User: Which surface of the target does this binder cover? The target is a Rhodobacterales recombinase, possibly just one domain of it, and the binder is a 64-residue minibinder.

Target: MTFLARLKGPMGQKVGNGKTRRDHKTADEKRHMQAVAHLPCLVCGCWPVEVHHEGKPRSNMRLLPLCPRHHRREFGPGAYHYSPRAFYAAHGSSEELLARVDRMIAQNDDQILGDWF

Starting binder: QNMFQRLMRFINFLFRLFPLDDDDVMDEATEIARRAAEEAGGDEAKFRQGMQEILEFIIKKAQQ

Structure prediction before any mutation:
């Protein structure tokens, strides 16, 4: 997990400027990104995935799990960055995909709770 | 789904539940998950032992 935990933050300046809520990555956002990073790819169900920031304005709460094949432009047709329009046409709108991610997280939480009983 | 992925989802659930956001704790929990998944080798009883080990580790860290 260290990789994703470091994807942002520090670029060098210690934004530990004393105001934790002052900058982007709140604790809740960091946890959300970590949760999304361990979901399977929205398209093919494969793991590992990359975390794609969906839509504008950019938000750490609007994230999609996509494996490299379905995320990176260099993999051609089917990849989000190859043709976002084709991606949405095949898999659903921005908001539909984000809602699907929220449901995937909720389903995982339910499964974990069920496993403990 | 493979057992490592399941253990990582469990860790992320616990980090949201407590909550925690300590990167060093996450790194150590991840290494426990990697070893536990390897040792379990598909055995669900050993997998549950791994879950218990992770939970005990997280509880200890949350108390600090």
């Amino acid at each position: 997990m260290t990789f994703l935990a470091r994807l942002k933050g520090p670029m060098g300046q210690k934004v530990g400027n004393g105001k934790t809520r002052r900058d982007h990555k709140t604790a809740d956002e960091k946890r959300h990104m970590q949760a999304v990073a361990h979901l399977p790819c929205l398209v093919c169900g494969c793991w590992p995935v990359e975390v794609h920031h969906e839509g504008k304005p950019r938000s750490n709460m609007r994230l999609l799990p996509l494996c490299p094949r379905h995320h990176r432009r260099e993999f051609g047709p089917g990849a989000y960055h190859y043709s976002p329009r084709a991606f949405y046409a095949a898999h659903g709108s921005s908001e539909e995909l984000l809602a699907r991610v929220d449901r995937m997280i909720a389903q995982n939480d339910d499964q974990i709770l069920g496993d403990w009983f | 789904q493979n057992m490592f992925q399941r253990l990582m989802r469990f860790i992320n659930f616990l980090f949201r539940l407590f909550p925690l956001d300590d990167d060093d704790v996450m790194d150590e929990a991840t290494e426990i998950a990697r070893r536990a998944a390897e040792e379990a080798g598909g055995d669900e009883a050993k997998f549950r032992q791994g879950m218990q080990e992770i939970l005990e580790f997280i509880i200890k860290k949350a108390q600090q």

Reply: It covers two helical stretches of the target, Ala27 to His38 and Ile105 to Trp116, plus the loop residue Trp47. The binder's first helix makes most of the contacts, joined by the following loop and the other two helices. Every structure and binding outcome here is computed, not measured.

User: If the first round makes the swap P19R, would you call the result a stronger or weaker binder?

Reply: Stronger, by prediction, so it becomes the current lead. The binder's loop residue Pro19 rests against target Arg31, whereas Arg19 hydrogen-bonds to it through the backbone. That bond may outweigh both the pairing of two positive charges and the loss of binder Arg9's bond to target Asn108.

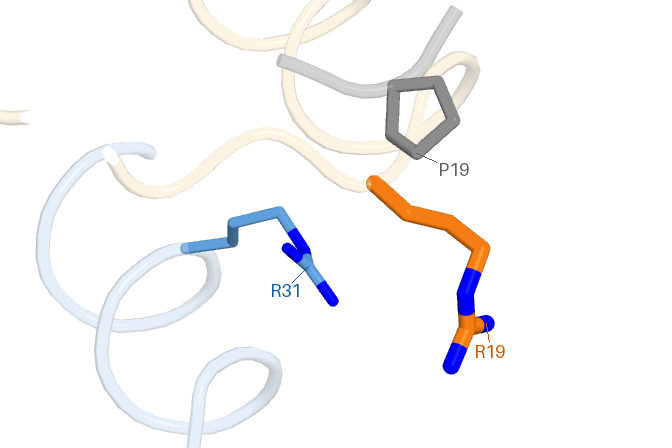
P19R beside target Arg31, with the old side chain gray, the new one orange and the target blue. Here and below, any dashes link polar atoms that lie close in one sampled model; only those that persist from model to model count as bonds in the text.

User: Can I order R19P/R48K/Q49K without worrying about losing binding?

Reply: No, predicted binding drops, and the lead stands. Proline gives up the backbone bond to target Arg31. In the third helix, binder Arg48 bonds to the backbone of target Asp115 and Trp116, which lysine only grazes. Position 49 has no lasting contact either way. Either loss could be responsible.

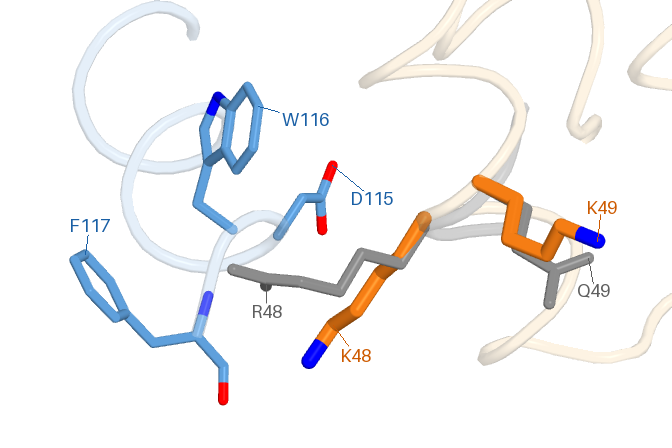
R48K and Q49K near target Asp115, Trp116 and Phe117.

User: If the binder carried N12D/L20M/D21S, would its binding get stronger?

Reply: Yes, it is predicted to, and all three carry forward. In the first helix, Asp12 keeps asparagine's hydrogen bond to target His38 and now packs against that ring, though the bond to target Gln34's backbone goes. In the loop, Met20 and Ser21 preserve backbone bonds to target Arg31 and Lys30. No single swap can be credited.

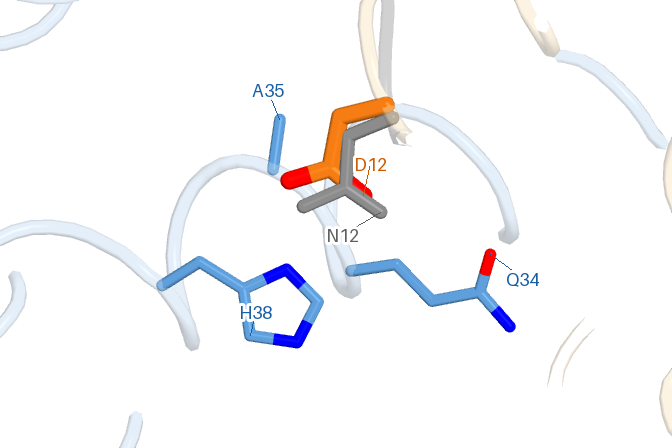
N12D with target Gln34, Ala35 and His38.

User: Would you expect R9Q to loosen the binder's hold?

Reply: No, the predicted hold tightens greatly, and Gln9 joins the lead. Like arginine, it hydrogen-bonds from the first helix to the backbone of target His38, but it no longer leans on target Asn108. The contacts don't explain the gain, though a neutral side chain may suit this spot better than a long, positive one.

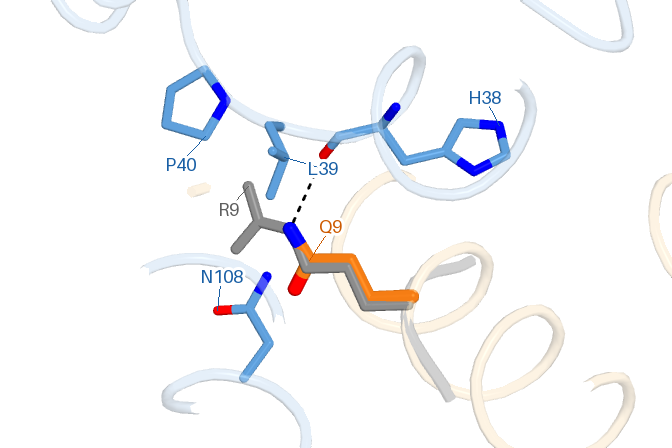
R9Q among target His38, Leu39, Pro40 and Asn108.

User: Does Q9E/D12L/F13A outperform the current lead?

Reply: No, it is predicted to do far worse, and is dropped. The swaps replace both binder side chains at 9 and 12 that bond to target His38, and remove the ring lying on target Asp109, Ile112 and Leu113. No reliable bound arrangement emerges, so the new contacts are unknown.

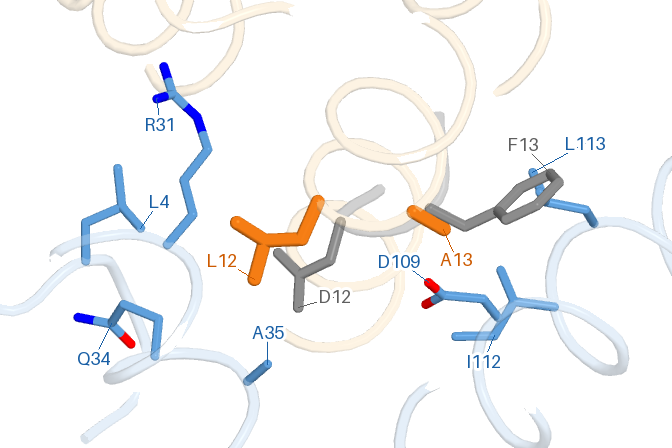
D12L and F13A with target residues including Gln34, Ala35, Ile112 and Leu113.

User: Would F4S/M8D/E31D make a stronger or weaker binder?

Reply: Far weaker in the prediction, so the lead stays. Serine loses binder Phe4's contact with target Trp47. Asp8 still meets target His38, but with a charge in place of methionine's greasy chain, and binder Gln5 loses its bond to that residue's backbone. Binder position 31 stays clear of the target. Stripping hydrophobic surface from the first helix is a plausible cause.

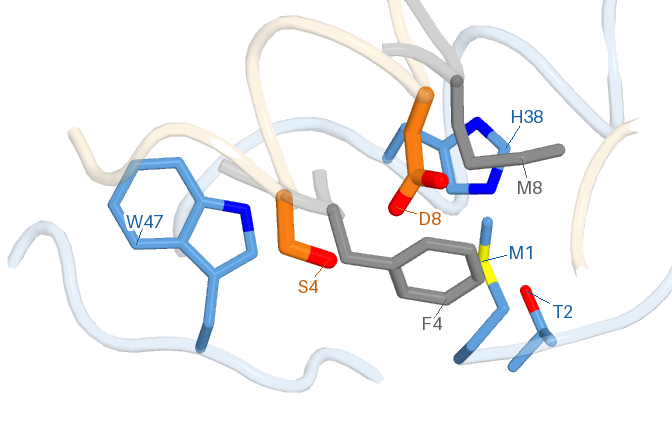
M8D and F4S near target His38 and Trp47.

User: Can I order Q9L/F13Y/M26Y without losing binding?

Reply: Yes, binding is expected to hold steady, which leaves the lead as it is. Leu9 trades the hydrogen bond to target His38 for packing. Tyr13 covers target Asp109, Ile112 and Leu113 as phenylalanine does, and Tyr26 takes over methionine's contact with target Gln34. In this combination, the bond from position 9 seems dispensable.

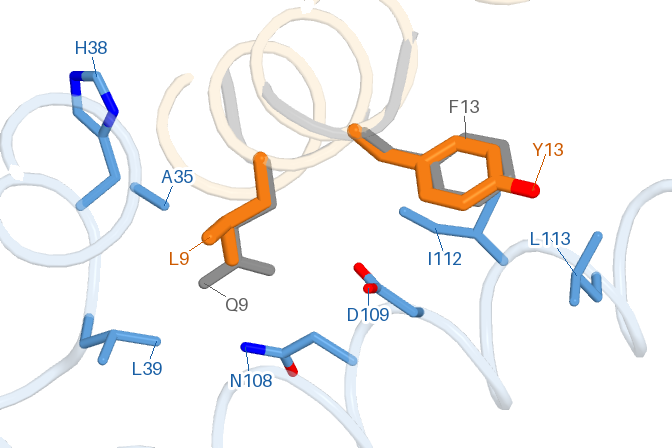
F13Y and Q9L with target His38, Asp109, Ile112 and Leu113.

User: Would binding get stronger with F4V/F10Y/R19Y?

Reply: No, predicted binding stays about the same, and none is kept. Val4 still touches target Trp47, and Tyr10 adds target Trp116 to phenylalanine's contact with Ile112. Tyr19 leaves target Arg31 for target Lys8. Gains and losses may cancel, but Arg19 does not look essential.

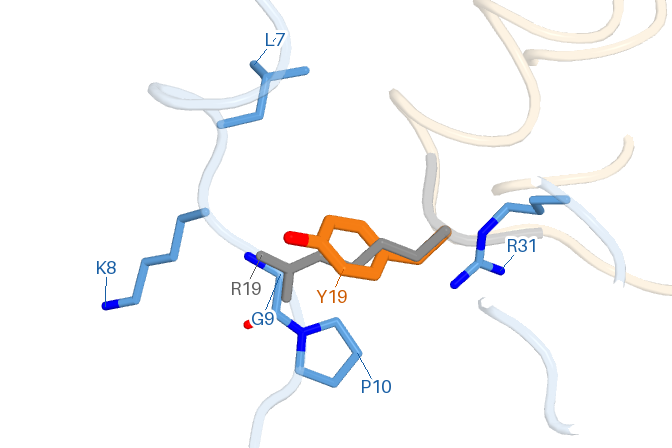
R19Y, with the old binder laid onto the new pose, near target Lys8 and Arg31.

User: Would you expect R16E to loosen the hold?

Reply: Yes, the modelled hold loosens sharply, so Arg16 stays. From the first helix it packs along target Arg31 and forms a salt bridge with target Asp109. Glutamate pairs with Arg31 instead, while binder Gln5, Gln9 and Ser21 all lose hydrogen bonds. The bridge to Asp109 probably helps seat the helix, and the new one is no substitute.

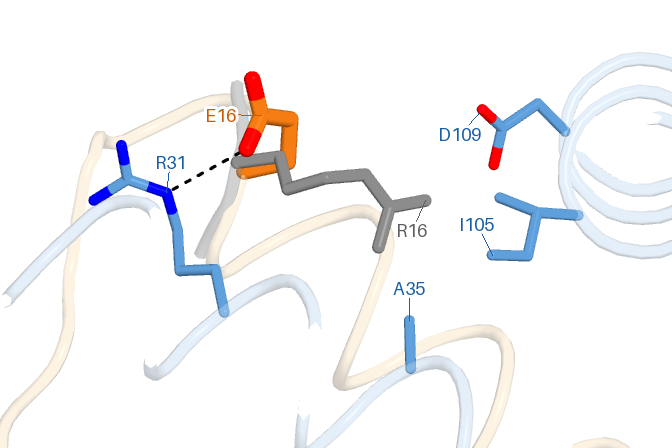
R16E with target Arg31 and Asp109.

User: Does Q5E outperform the current lead?

Reply: No, it underperforms in the prediction and is set aside. Both side chains touch target Trp47, but only glutamine bonds to the backbone of target His38, likely because its amide can donate a hydrogen and charged glutamate cannot. New contacts elsewhere, including a salt bridge from binder Arg6 to target Asp115, don't make up for it.

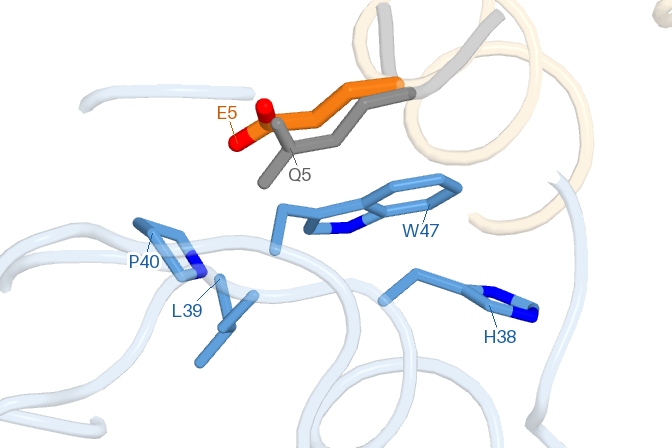
Q5E with target His38, Leu39, Pro40 and Trp47.

User: With M26F, would you call the binder stronger or weaker?

Reply: Neither; it is predicted to be comparable, and Met26 remains. Phenylalanine lies against target Gln34 from the second helix just as methionine does. Along with the earlier tyrosine, this suggests the site accepts several large side chains.

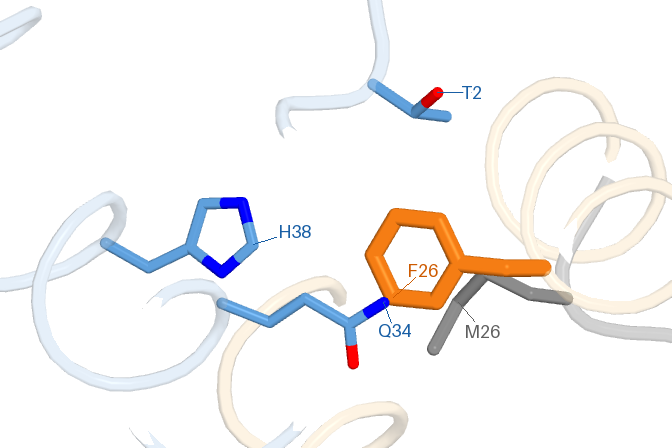
M26F near target Gln34 and His38.

User: Is D27E safe to order?

Reply: Yes, computed binding holds steady, so the lead is unchanged. Neither acid keeps a contact with the target from this second-helix position, and the swap only adds a carbon while preserving the charge.

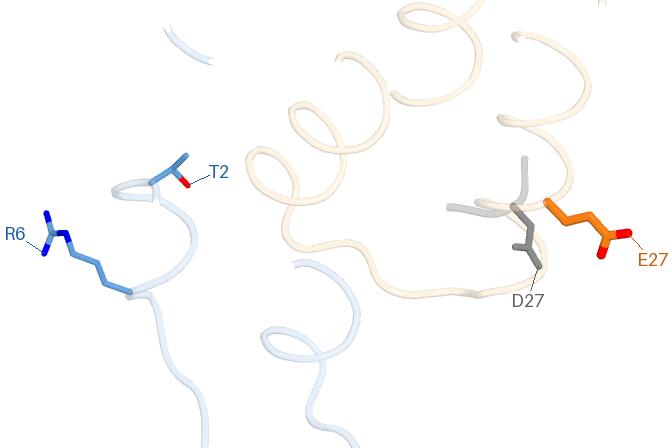
D27E with target Thr2 and Arg6.

User: If the binder carried S21D, would binding get stronger?

Reply: No, it is expected to stay about the same, and Ser21 is retained. Both residues touch target Ala27 and bond to target Lys30 through the loop's backbone, which either can supply. Restoring this aspartate costs nothing evident, so the earlier three-swap gain probably comes from position 12, position 20 or both.

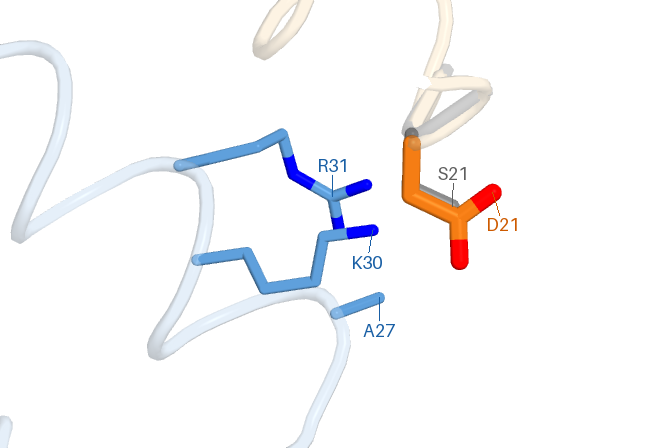
S21D beside target Ala27, Lys30 and Arg31.

User: Would M8S loosen the hold?

Reply: Yes, it greatly loosens the predicted hold, and is not kept. Serine still touches target His38, but offers its ring much less surface than methionine. Since aspartate here also appears in a design predicted to be far weaker, position 8 seems to need hydrophobic bulk.

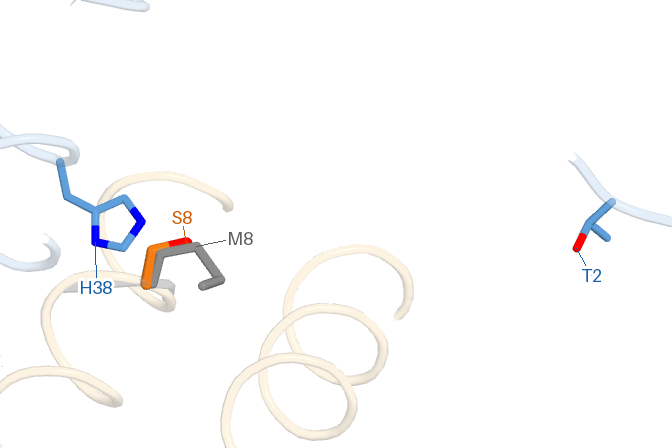
M8S with target Thr2 and His38.

User: Does Q5N outperform the current lead?

Reply: No, its predicted binding is far poorer, so Gln5 stays. Asparagine keeps the contact with target Trp47 but loses the bond to target His38's backbone, and binder Phe4 comes off Trp47. The same amide on a chain one carbon shorter apparently cannot reach. Together with Q5E, this suggests both length and a hydrogen donor matter.

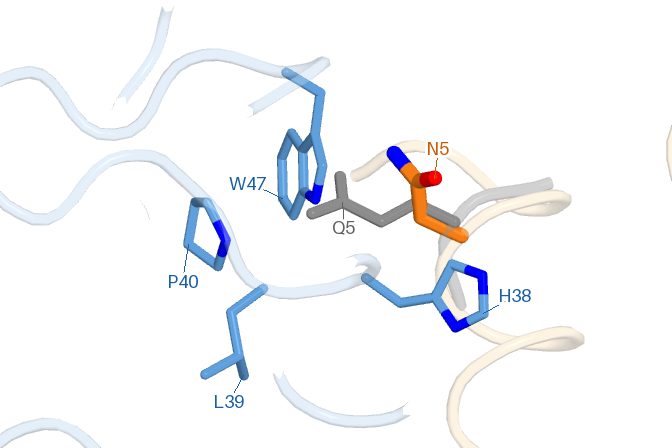
Q5N with target His38, Leu39, Pro40 and Trp47.

User: Would Q9N/F15D/D27T give a stronger or weaker binder?

Reply: A far weaker one, as modelled, and the lead stands. Asn9 touches target Asn108 instead of bonding to target His38. Asp15 adds a salt bridge and a backbone bond to target Arg31, where phenylalanine simply packs, and Thr27 stays out of contact. The binder shifts, with its Phe13 leaving target Leu113 and its Met20 losing the bond to Arg31. That shift may be the cost, but it can't be pinned on one swap.

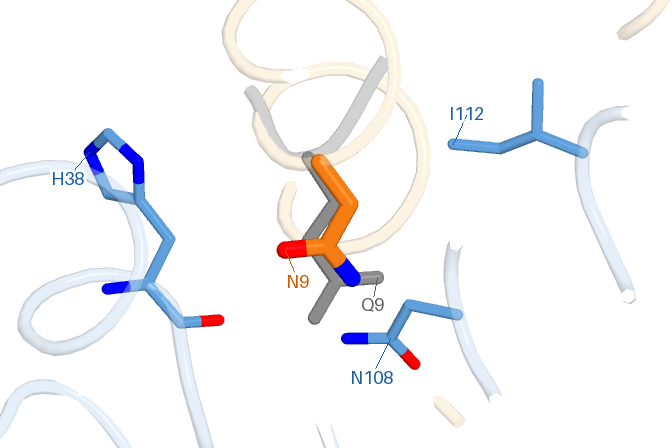
Q9N with target His38, Asn108 and Ile112.

User: Can I order D12F without worrying about binding?

Reply: No, predicted binding falls steeply, so Asp12 is kept. It nestles against target Gln34, Ala35 and His38, hydrogen-bonding to the histidine. Phenylalanine loses that bond and the Ala35 contact, while binder Phe4 leaves target Trp47 and binder Gln5 loses its bond to His38. A bulky ring with no polar group probably unseats this part of the helix.

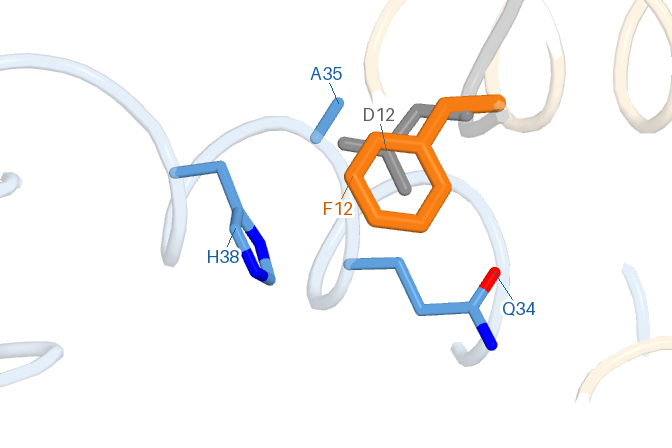
D12F against target Gln34, Ala35 and His38.

User: Would F10Y on its own strengthen binding?

Reply: No, the prediction is about level, and Phe10 stays. Tyrosine keeps the contact with target Ile112 and reaches target Trp116. Binder Phe13 and Leu14 also meet that tryptophan, while binder Met51 leaves it, so the packing seems redistributed more than improved.

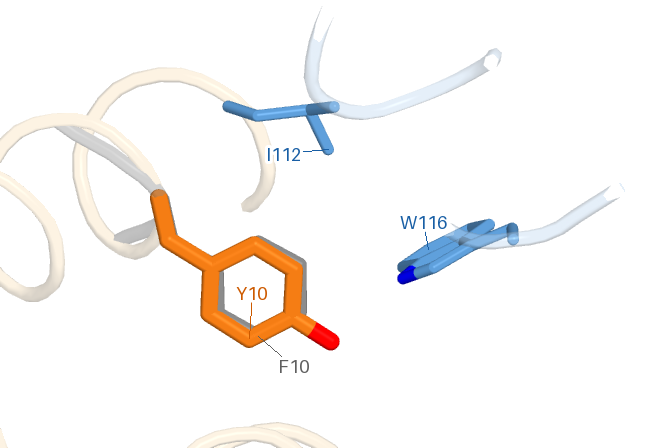
F10Y with target Ile112 and Trp116.

User: Would you expect Q52V to loosen the hold?

Reply: No, the computed hold is essentially unchanged, and so is the lead. Glutamine and valine both rest on target Trp116 from the third helix, suggesting that this contact doesn't depend on the amide.

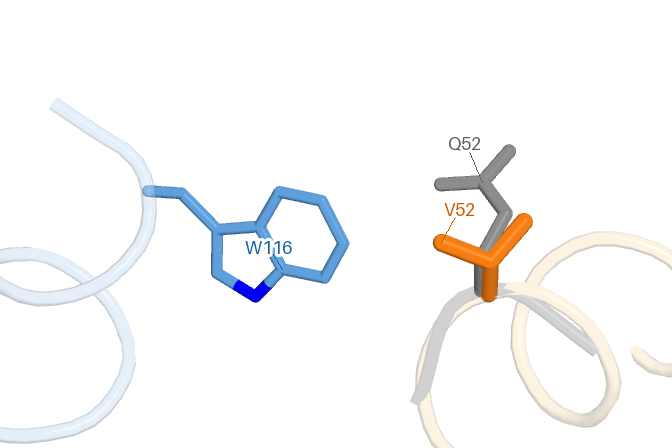
Q52V beside target Trp116.

User: Which design comes out best overall, and what does this target want?

Reply: The best carries R9Q/N12D/P19R/L20M/D21S. It is predicted to bind far better than the start, with a confidently modelled interface.

Final binder: QNMFQRLMQFIDFLFRLFRMSDDDVMDEATEIARRAAEEAGGDEAKFRQGMQEILEFIIKKAQQ

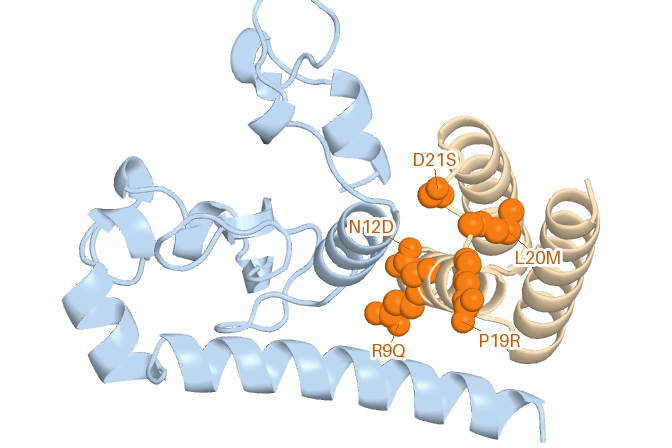
The whole final complex, with the target pale blue, the binder pale orange and the side chains that differ from the start as orange spheres.

The predictions favor a first helix fitted closely around target His38. That means glutamine at binder position 5 to reach the target's backbone, a long hydrophobic side chain such as methionine at 8, and a small hydrogen-bonding one such as aspartate at 12. At 9 they favor glutamine over arginine, with leucine tolerated in one combination. They also favor arginine at 16, paired with target Asp109.

Around that core, the best design puts hydrophobic side chains at 4 against target Trp47, at 10 and 13 over target Ile112, and at 51 and 55 on target Trp116, while its loop backbone bonds to target Lys30 and Arg31. Binder positions 10, 21, 26, 27 and 52 accept the swaps tried singly with little predicted change.

The predictions argue against shortening or charging position 5, shrinking 8, putting a bulky ring at 12 or reversing the charge at 16. Acids facing target Arg31 also call for caution: at both 15 and 16 they form a salt bridge, yet other contacts are lost and those designs are predicted to bind far more weakly.